# Reading a nanobody interface with a DivIVA domain-containing protein

The target is a DivIVA domain-containing protein from Micromonosporaceae.

Target sequence: MSRDFVVVLRGYNRAEVDQVVALAEEALASGNSVSQAAARTAISEAGFSVALRGYDRGEVDQELARLLEKLG

Starting nanobody, numbered sequentially along the chain: QLQLVESGGGLVQAGGSLRLSCTASGFRRFMGWFRQGPGKEREFVASINTYSGSTYYADSVKGRFTISRDNAKNTLYLQMNSLKSEDTAVYYCAATDSYTPRDPDDFDYWGKGTRVTVSS

Co-folded model of the target and the binder:
Amino acid sequence: MSRDFVVVLRGYNRAEVDQVVALAEEALASGNSVSQAAARTAISEAGFSVALRGYDRGEVDQELARLLEKLG
Amino acid sequence: QLQLVESGGGLVQAGGSLRLSCTASGFRRFMGWFRQGPGKEREFVASINTYSGSTYYADSVKGRFTISRDNAKNTLYLQMNSLKSEDTAVYYCAATDSYTPRDPDDFDYWGKGTRVTVSS
């Protein structure tokens, strides 16, 4: 199930965000400690390009913060 | 609040070098340098992701400028070589916890700047 972020002018690249979110959601669903560590690293090290039509930056920032909290 | 203090600016002859420093009270996801020349908008120069060490440069400075950091000292550096008159600007240290490495609109914390003047 993908997350719906608002699409705006000059937002985060959607594919890049989707990849990081999917990794984190899969790690949480599995409960696997190795996968969860990998997801925390992916979020911490992420840097997204700006796309003409991309995800709202505030919404993505908030969701990634929420995922990090769950990944512990 | 995060504090950023730049130093190292000055007058330098074209072809010369300068090293700028930025002492920070703490690092954020991206630390970077921006500059504003006379009558121009603030533009991206270089940034670094403090978790991964990945670096990003404006095309105009690639091969001449190098961003680096010293985590123990909370200090960001910009080594500027082969300086040109068009590099004359006020240079700003900036920081963000957002996920964009280059966009000044996403950088939340800014120093007061240090002036670099390149003369012929």

All structures and binding outcomes here are computed predictions, not laboratory measurements.

## The binding loops and their target partners

In the starting binder, R29 hydrogen bonds to the backbone of target S44. Binder Y99 nestles among target Y12, I43, A46, F48, D61 and L64, and its backbone hydrogen bonds to Y12 and the F48 backbone. What happens with R29L and Y99V together?

Predicted affinity falls sharply, and the mutant cannot be placed reliably on the target. Valine is probably too short to fill the tyrosine's space, though losing the arginine's hydrogen bond may also matter.

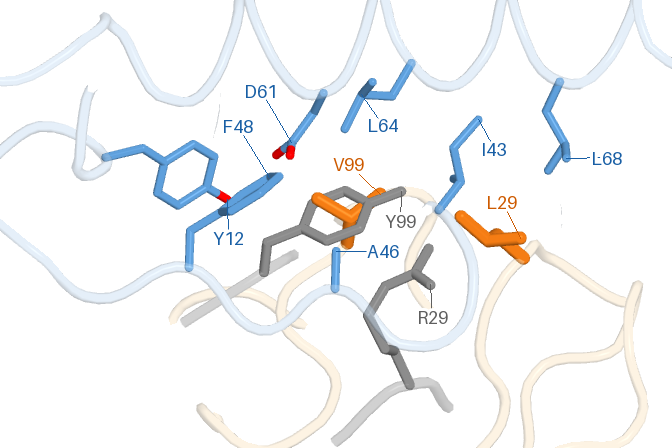
Y99V and R29L, with old side chains in gray, new ones in orange, and target residues including Y12, F48 and L64 in blue. The close-ups each come from a single predicted structure, whose polar contacts are dashed; the text counts only contacts that most of the models share.

Binder P104 has no stable contact with the target. What does P104E do?

Predicted affinity is essentially unchanged, so the starting design remains the running best. The glutamate finds no lasting partner either, which suggests that an added charge offers little without one.

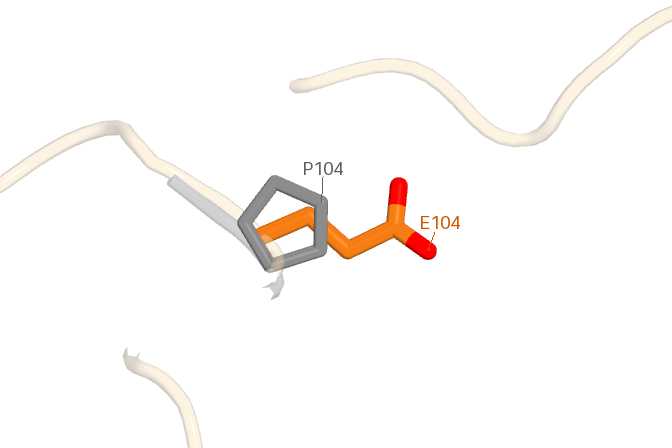
P104E, with no target residue near enough to show.

Binder F30 rests against target G47, and binder T100 against target Y12 and V50. How does a mutant with F30N and T100R fare?

The pair is computed to be highly unfavorable and yields no dependable binding geometry. Asparagine may cover the exposed backbone at G47 less well than a flat ring, or arginine may crowd Y12 and V50.

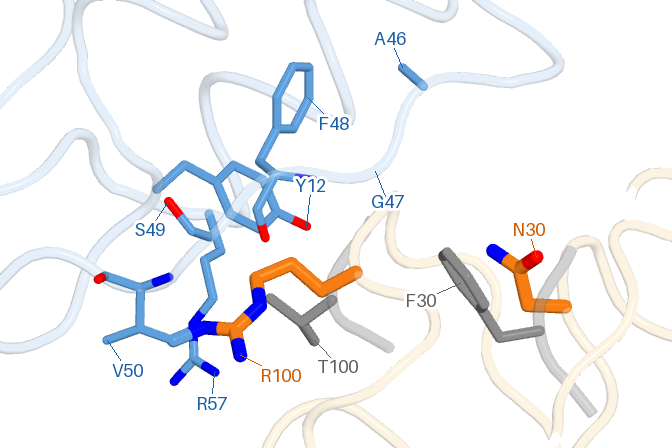
T100R and F30N, with target residues including Y12, G47 and V50.

The ring of binder Y51 lies against S44 and E45 at the end of a target helix. What follows from Y51R?

This substitution is predicted to weaken binding greatly, leaving the complex poorly defined. Although arginine could in principle pair with E45, this spot seems to suit a broad ring better than a flexible, charged chain.

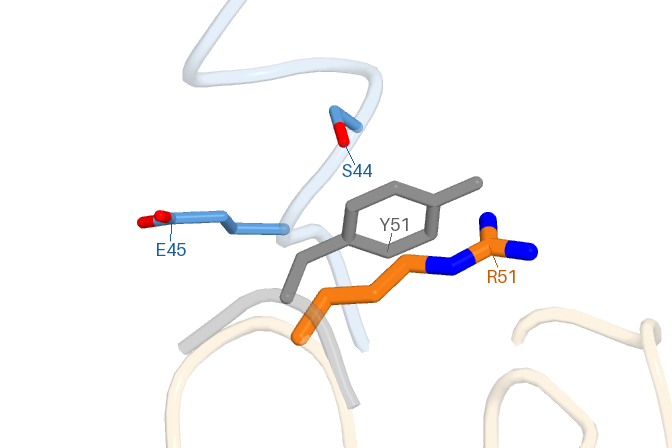
Y51R beside target S44 and E45.

Binder D103 forms salt bridges with target R10 and R57. What is the effect of D103G?

Predicted affinity decreases steeply, and no trustworthy arrangement emerges. Glycine removes the carboxylate that pairs with both arginines, the likeliest cause, and may also loosen the loop.

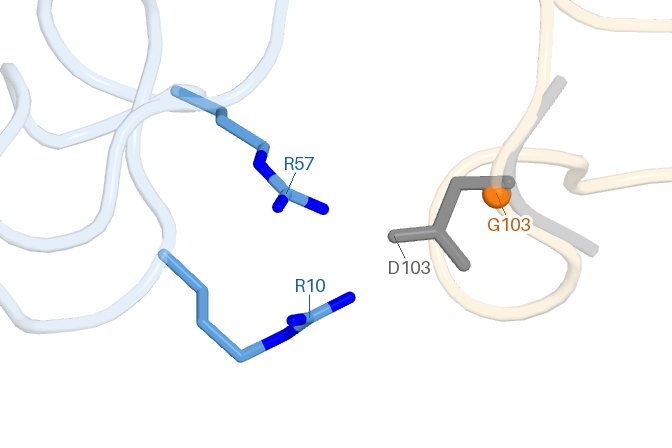
D103G with target R10 and R57.

Binder R28 makes no lasting target contact, while binder T100 sits against target Y12 and V50. What comes of combining R28A and T100G?

Predicted affinity rises substantially, and this mutant becomes the running best, with both substitutions carried forward. A28 has no stable contact either, and G100 only grazes target Y12 and F48. Glycine may relieve crowding or let the loop bend more easily around binder Y99, but neither substitution is tried alone, so neither can take the credit.

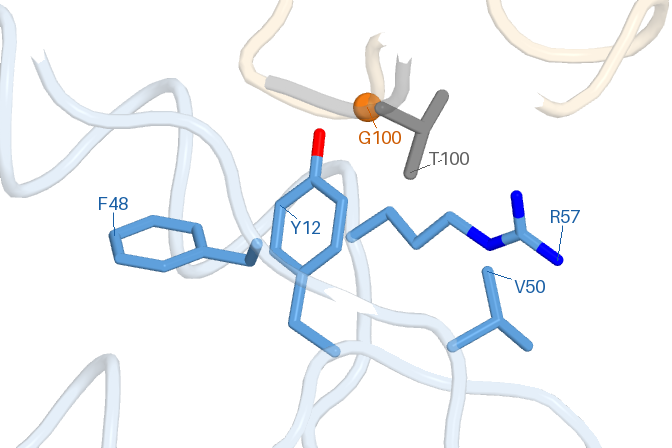
T100G with target Y12, F48, V50 and R57.

## Around target Y12, D61 and the E45 to F48 stretch

In the running best, binder S98 lightly brushes target Y12 and D61. How does S98Y compare?

It is computed to be strongly unfavorable, and the binder's position becomes uncertain. The serine probably occupies a space too narrow for an aromatic ring.

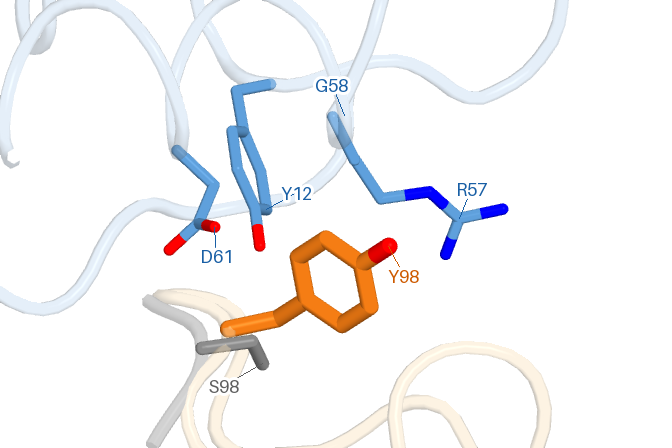
S98Y with target Y12, R57, G58 and D61.

What if the same serine, at the edge of target Y12 and D61, undergoes S98V?

Predicted affinity again falls a long way, with no reliable complex to inspect. Since even valine is disfavored, the position may need a side chain that is both very small and polar next to the charged D61.

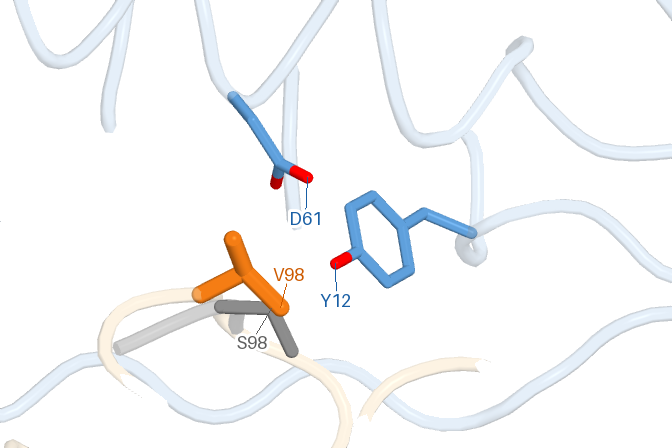
S98V with target Y12 and D61.

Binder S52 contacts target E45, and binder Y56 just reaches target G47. What do S52R and Y56I do together?

They are predicted to weaken binding severely, and the mutant has no well-defined placement. Arginine may be too large this close to E45 despite its complementary charge, or isoleucine may support the binder's surface less well than tyrosine.

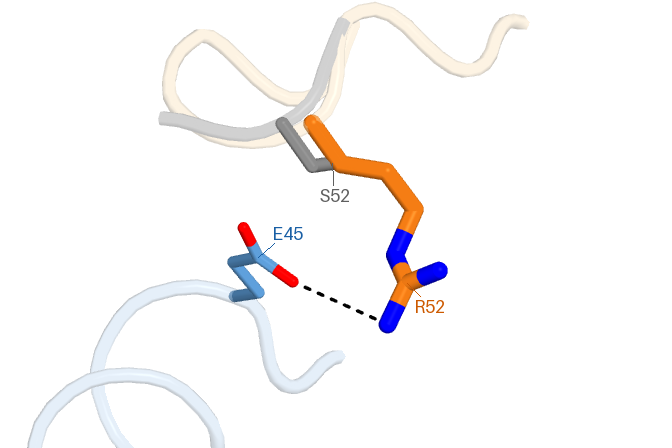
S52R beside target E45.

Binder G100 skims target Y12 and F48, and binder P101 presses against target G47. What is the result of G100W with P101L?

A large decrease in predicted affinity follows, and the new contacts cannot be assigned with confidence. The mutant adds bulk while replacing both a flexible glycine and a rigid proline, so the loop plausibly loses its shape.

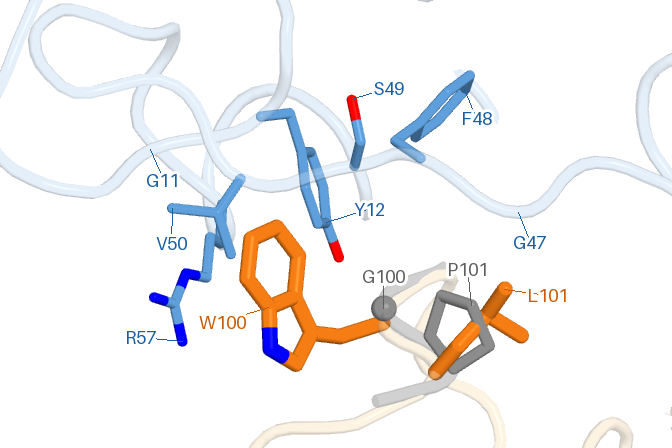
G100W and P101L, with target residues including Y12, G47, F48 and V50.

How does G100R alone affect the binder, given the glycine's faint contact with target Y12 and F48?

Predicted affinity falls markedly, without a credible bound structure. Here the loss belongs to position 100. Arginine may crowd the loop, and it brings positive charge near target R10.

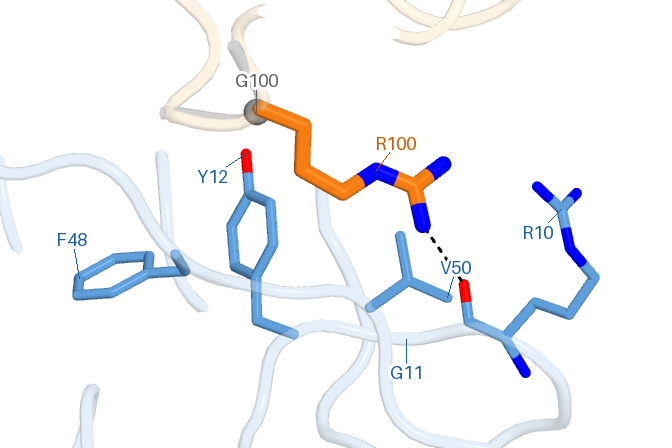
G100R with target R10, G11, Y12, F48 and V50.

Binder N49 hydrogen bonds to the backbone of target E45, and binder P101 meets target G47. Where does N49F with P101M lead?

The combination is computed to be very unfavorable, and its binding mode is unresolved. Phenylalanine cannot make the asparagine's hydrogen bond, and methionine lacks proline's backbone restraint. Either could explain the loss.

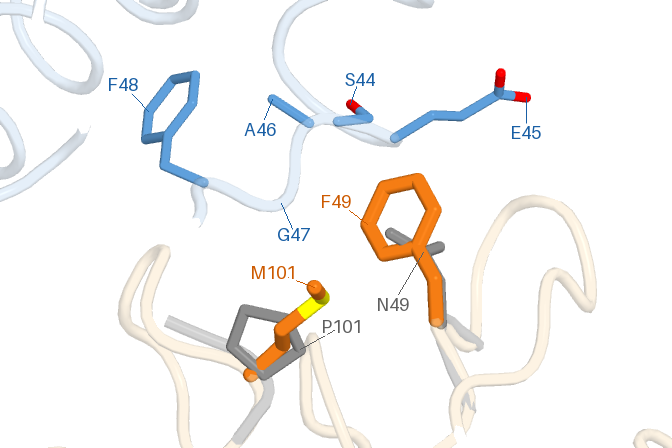
N49F and P101M laid onto the earlier design's pose, with target S44 through F48.

Binder S98 lies just within reach of target Y12 and D61, while binder Y99 fills the patch around target I43, F48 and L64. What happens with S98Y and Y99F?

Predicted affinity decreases greatly, and no convincing complex forms in the model. S98Y already causes a large loss alone, so this mutant cannot show whether the hydroxyl of Y99 matters.

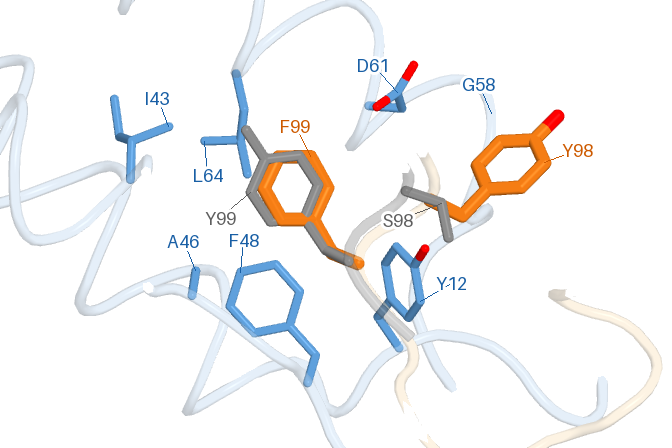
Y99F and S98Y, with target residues including Y12, I43, F48, D61 and L64.

With binder Y99 in that same patch and G100 glancing off target Y12 and F48, what do Y99L and G100I bring?

The pair is predicted to weaken binding considerably and leaves the binder's orientation in doubt. Leucine is hydrophobic but may fit less well than a ring, while branched isoleucine may resist a bend that glycine allows.

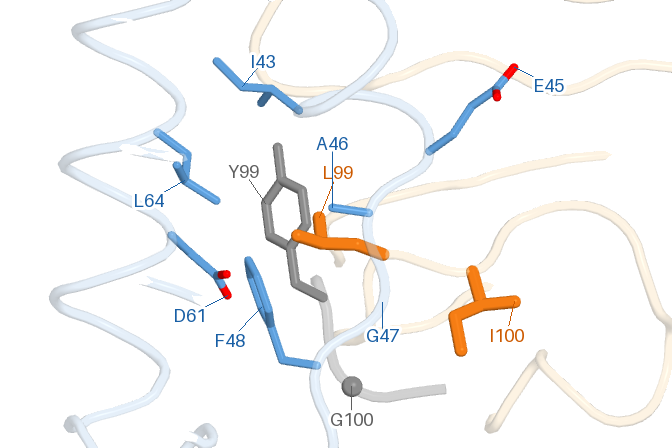
Y99L and G100I, with target residues including I43, F48, D61 and L64.

## The rim and center of the interface

Binder F107 has no persistent contact with the target. What does adding a hydroxyl through F107Y do?

Predicted affinity increases, and F107Y joins R28A and T100G in the running best. Y107 makes no steady target contact itself, but binder S98 now hydrogen bonds to target D61. The tyrosine may subtly reposition the loop, although the contacts do not show how.

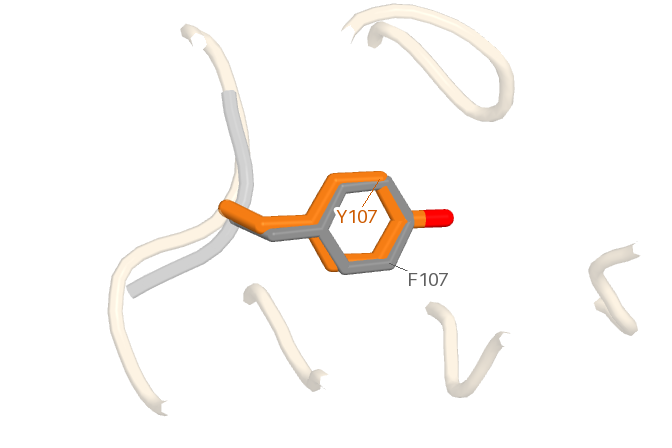
F107Y, with no target residue near enough to show.

Binder F30 covers target G47, and binder N49 both touches target E45 and hydrogen bonds to its backbone. How do F30Y and N49K fare?

They are computed to be far less favorable than the running best, with no secure placement on the target. Lysine may be too long to preserve the backbone hydrogen bond, but the added hydroxyl at position 30 could also interfere.

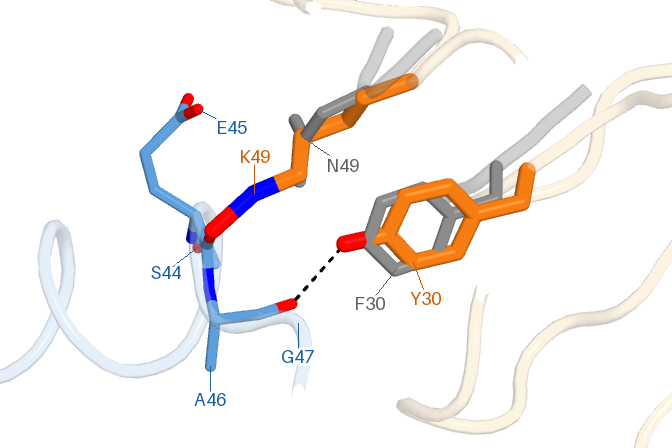
N49K and F30Y with target S44, E45, A46 and G47.

Binder S98 now bonds to target D61, while G100 still only brushes target Y12 and F48. What follows from S98F with G100R?

Predicted affinity falls steeply, and the bound geometry is unreliable. Phenylalanine has no hydroxyl to offer D61, and G100R is unfavorable alone in the previous running best, so both may contribute.

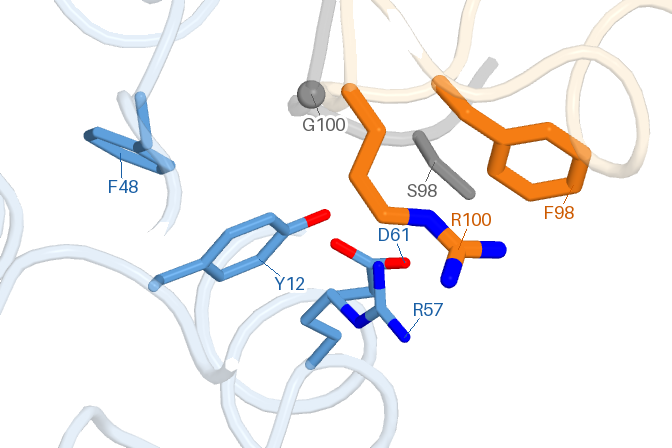
G100R and S98F with target Y12, F48, R57 and D61.

Starting from the same bond to target D61 and light contact with target Y12 and F48, what do S98Y and G100P do?

This mutant is predicted to weaken binding drastically and gives no clear docking arrangement. The tyrosine may suffice to explain that, as it does alone earlier, while proline could further restrict the backbone.

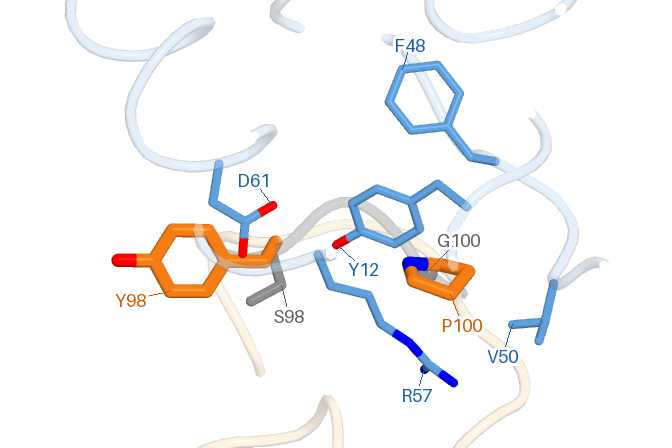
S98Y and G100P laid onto the earlier design's pose, with target Y12, F48, V50, R57 and D61.

Binder Y99 remains seated among target residues including I43, F48 and L64, with G100 skirting target Y12 and F48. What is the effect of Y99L with G100L?

Predicted affinity decreases sharply, and the interface cannot be modelled with confidence. Loss of the ring, added bulk at position 100, or both are plausible causes.

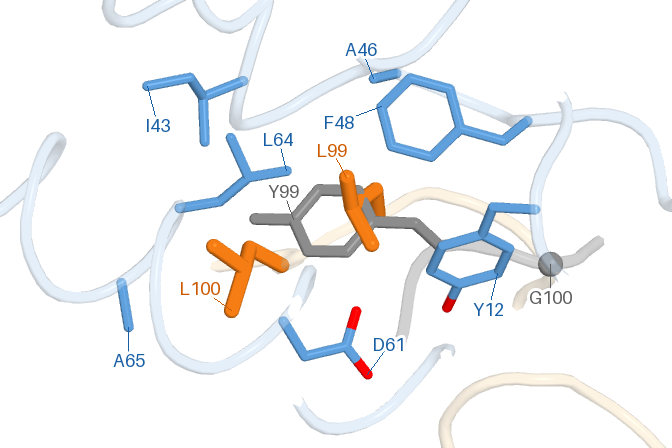
Y99L and G100L, with target residues including Y12, I43, F48 and L64.

## The whole interface

The overall best design carries R28A, T100G and F107Y. It is computed to be far more favorable than the start, and its interface is predicted with moderate confidence.

Its sequence: QLQLVESGGGLVQAGGSLRLSCTASGFARFMGWFRQGPGKEREFVASINTYSGSTYYADSVKGRFTISRDNAKNTLYLQMNSLKSEDTAVYYCAATDSYGPRDPDDYDYWGKGTRVTVSS

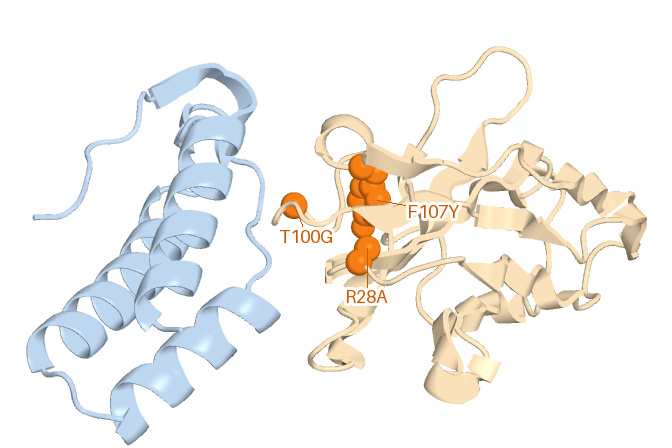
The final complex, with the target in pale blue, the binder in pale orange and side chains that differ from the start as orange spheres.

The predictions favor a binder that seats Y99 in the largely hydrophobic patch around target Y12, I43, A46, F48 and L64, secured by backbone hydrogen bonds. The case for tyrosine rests mainly on those contacts, since it is never replaced alone. Its neighbors are best kept small: serine at 98 to hydrogen bond with target D61, and glycine at 100. An acidic side chain at binder 103 pairs with target R10 and R57, and binder D106 adds a salt bridge to R57.

Along target S44 to G47, the favored design keeps an aromatic ring at binder 51, backbone-directed hydrogen bonds from binder R29 and N49, and close contact from binder F30, S52 and P101. Of these, only position 51 is tested alone. Away from direct contact, tyrosine is favored over phenylalanine at binder 107.

The predictions argue against adding bulk at binder 98 or 100, removing the charge at 103, or introducing long basic side chains merely because target E45 is nearby. On this target, a light contact need not mean there is room to fill.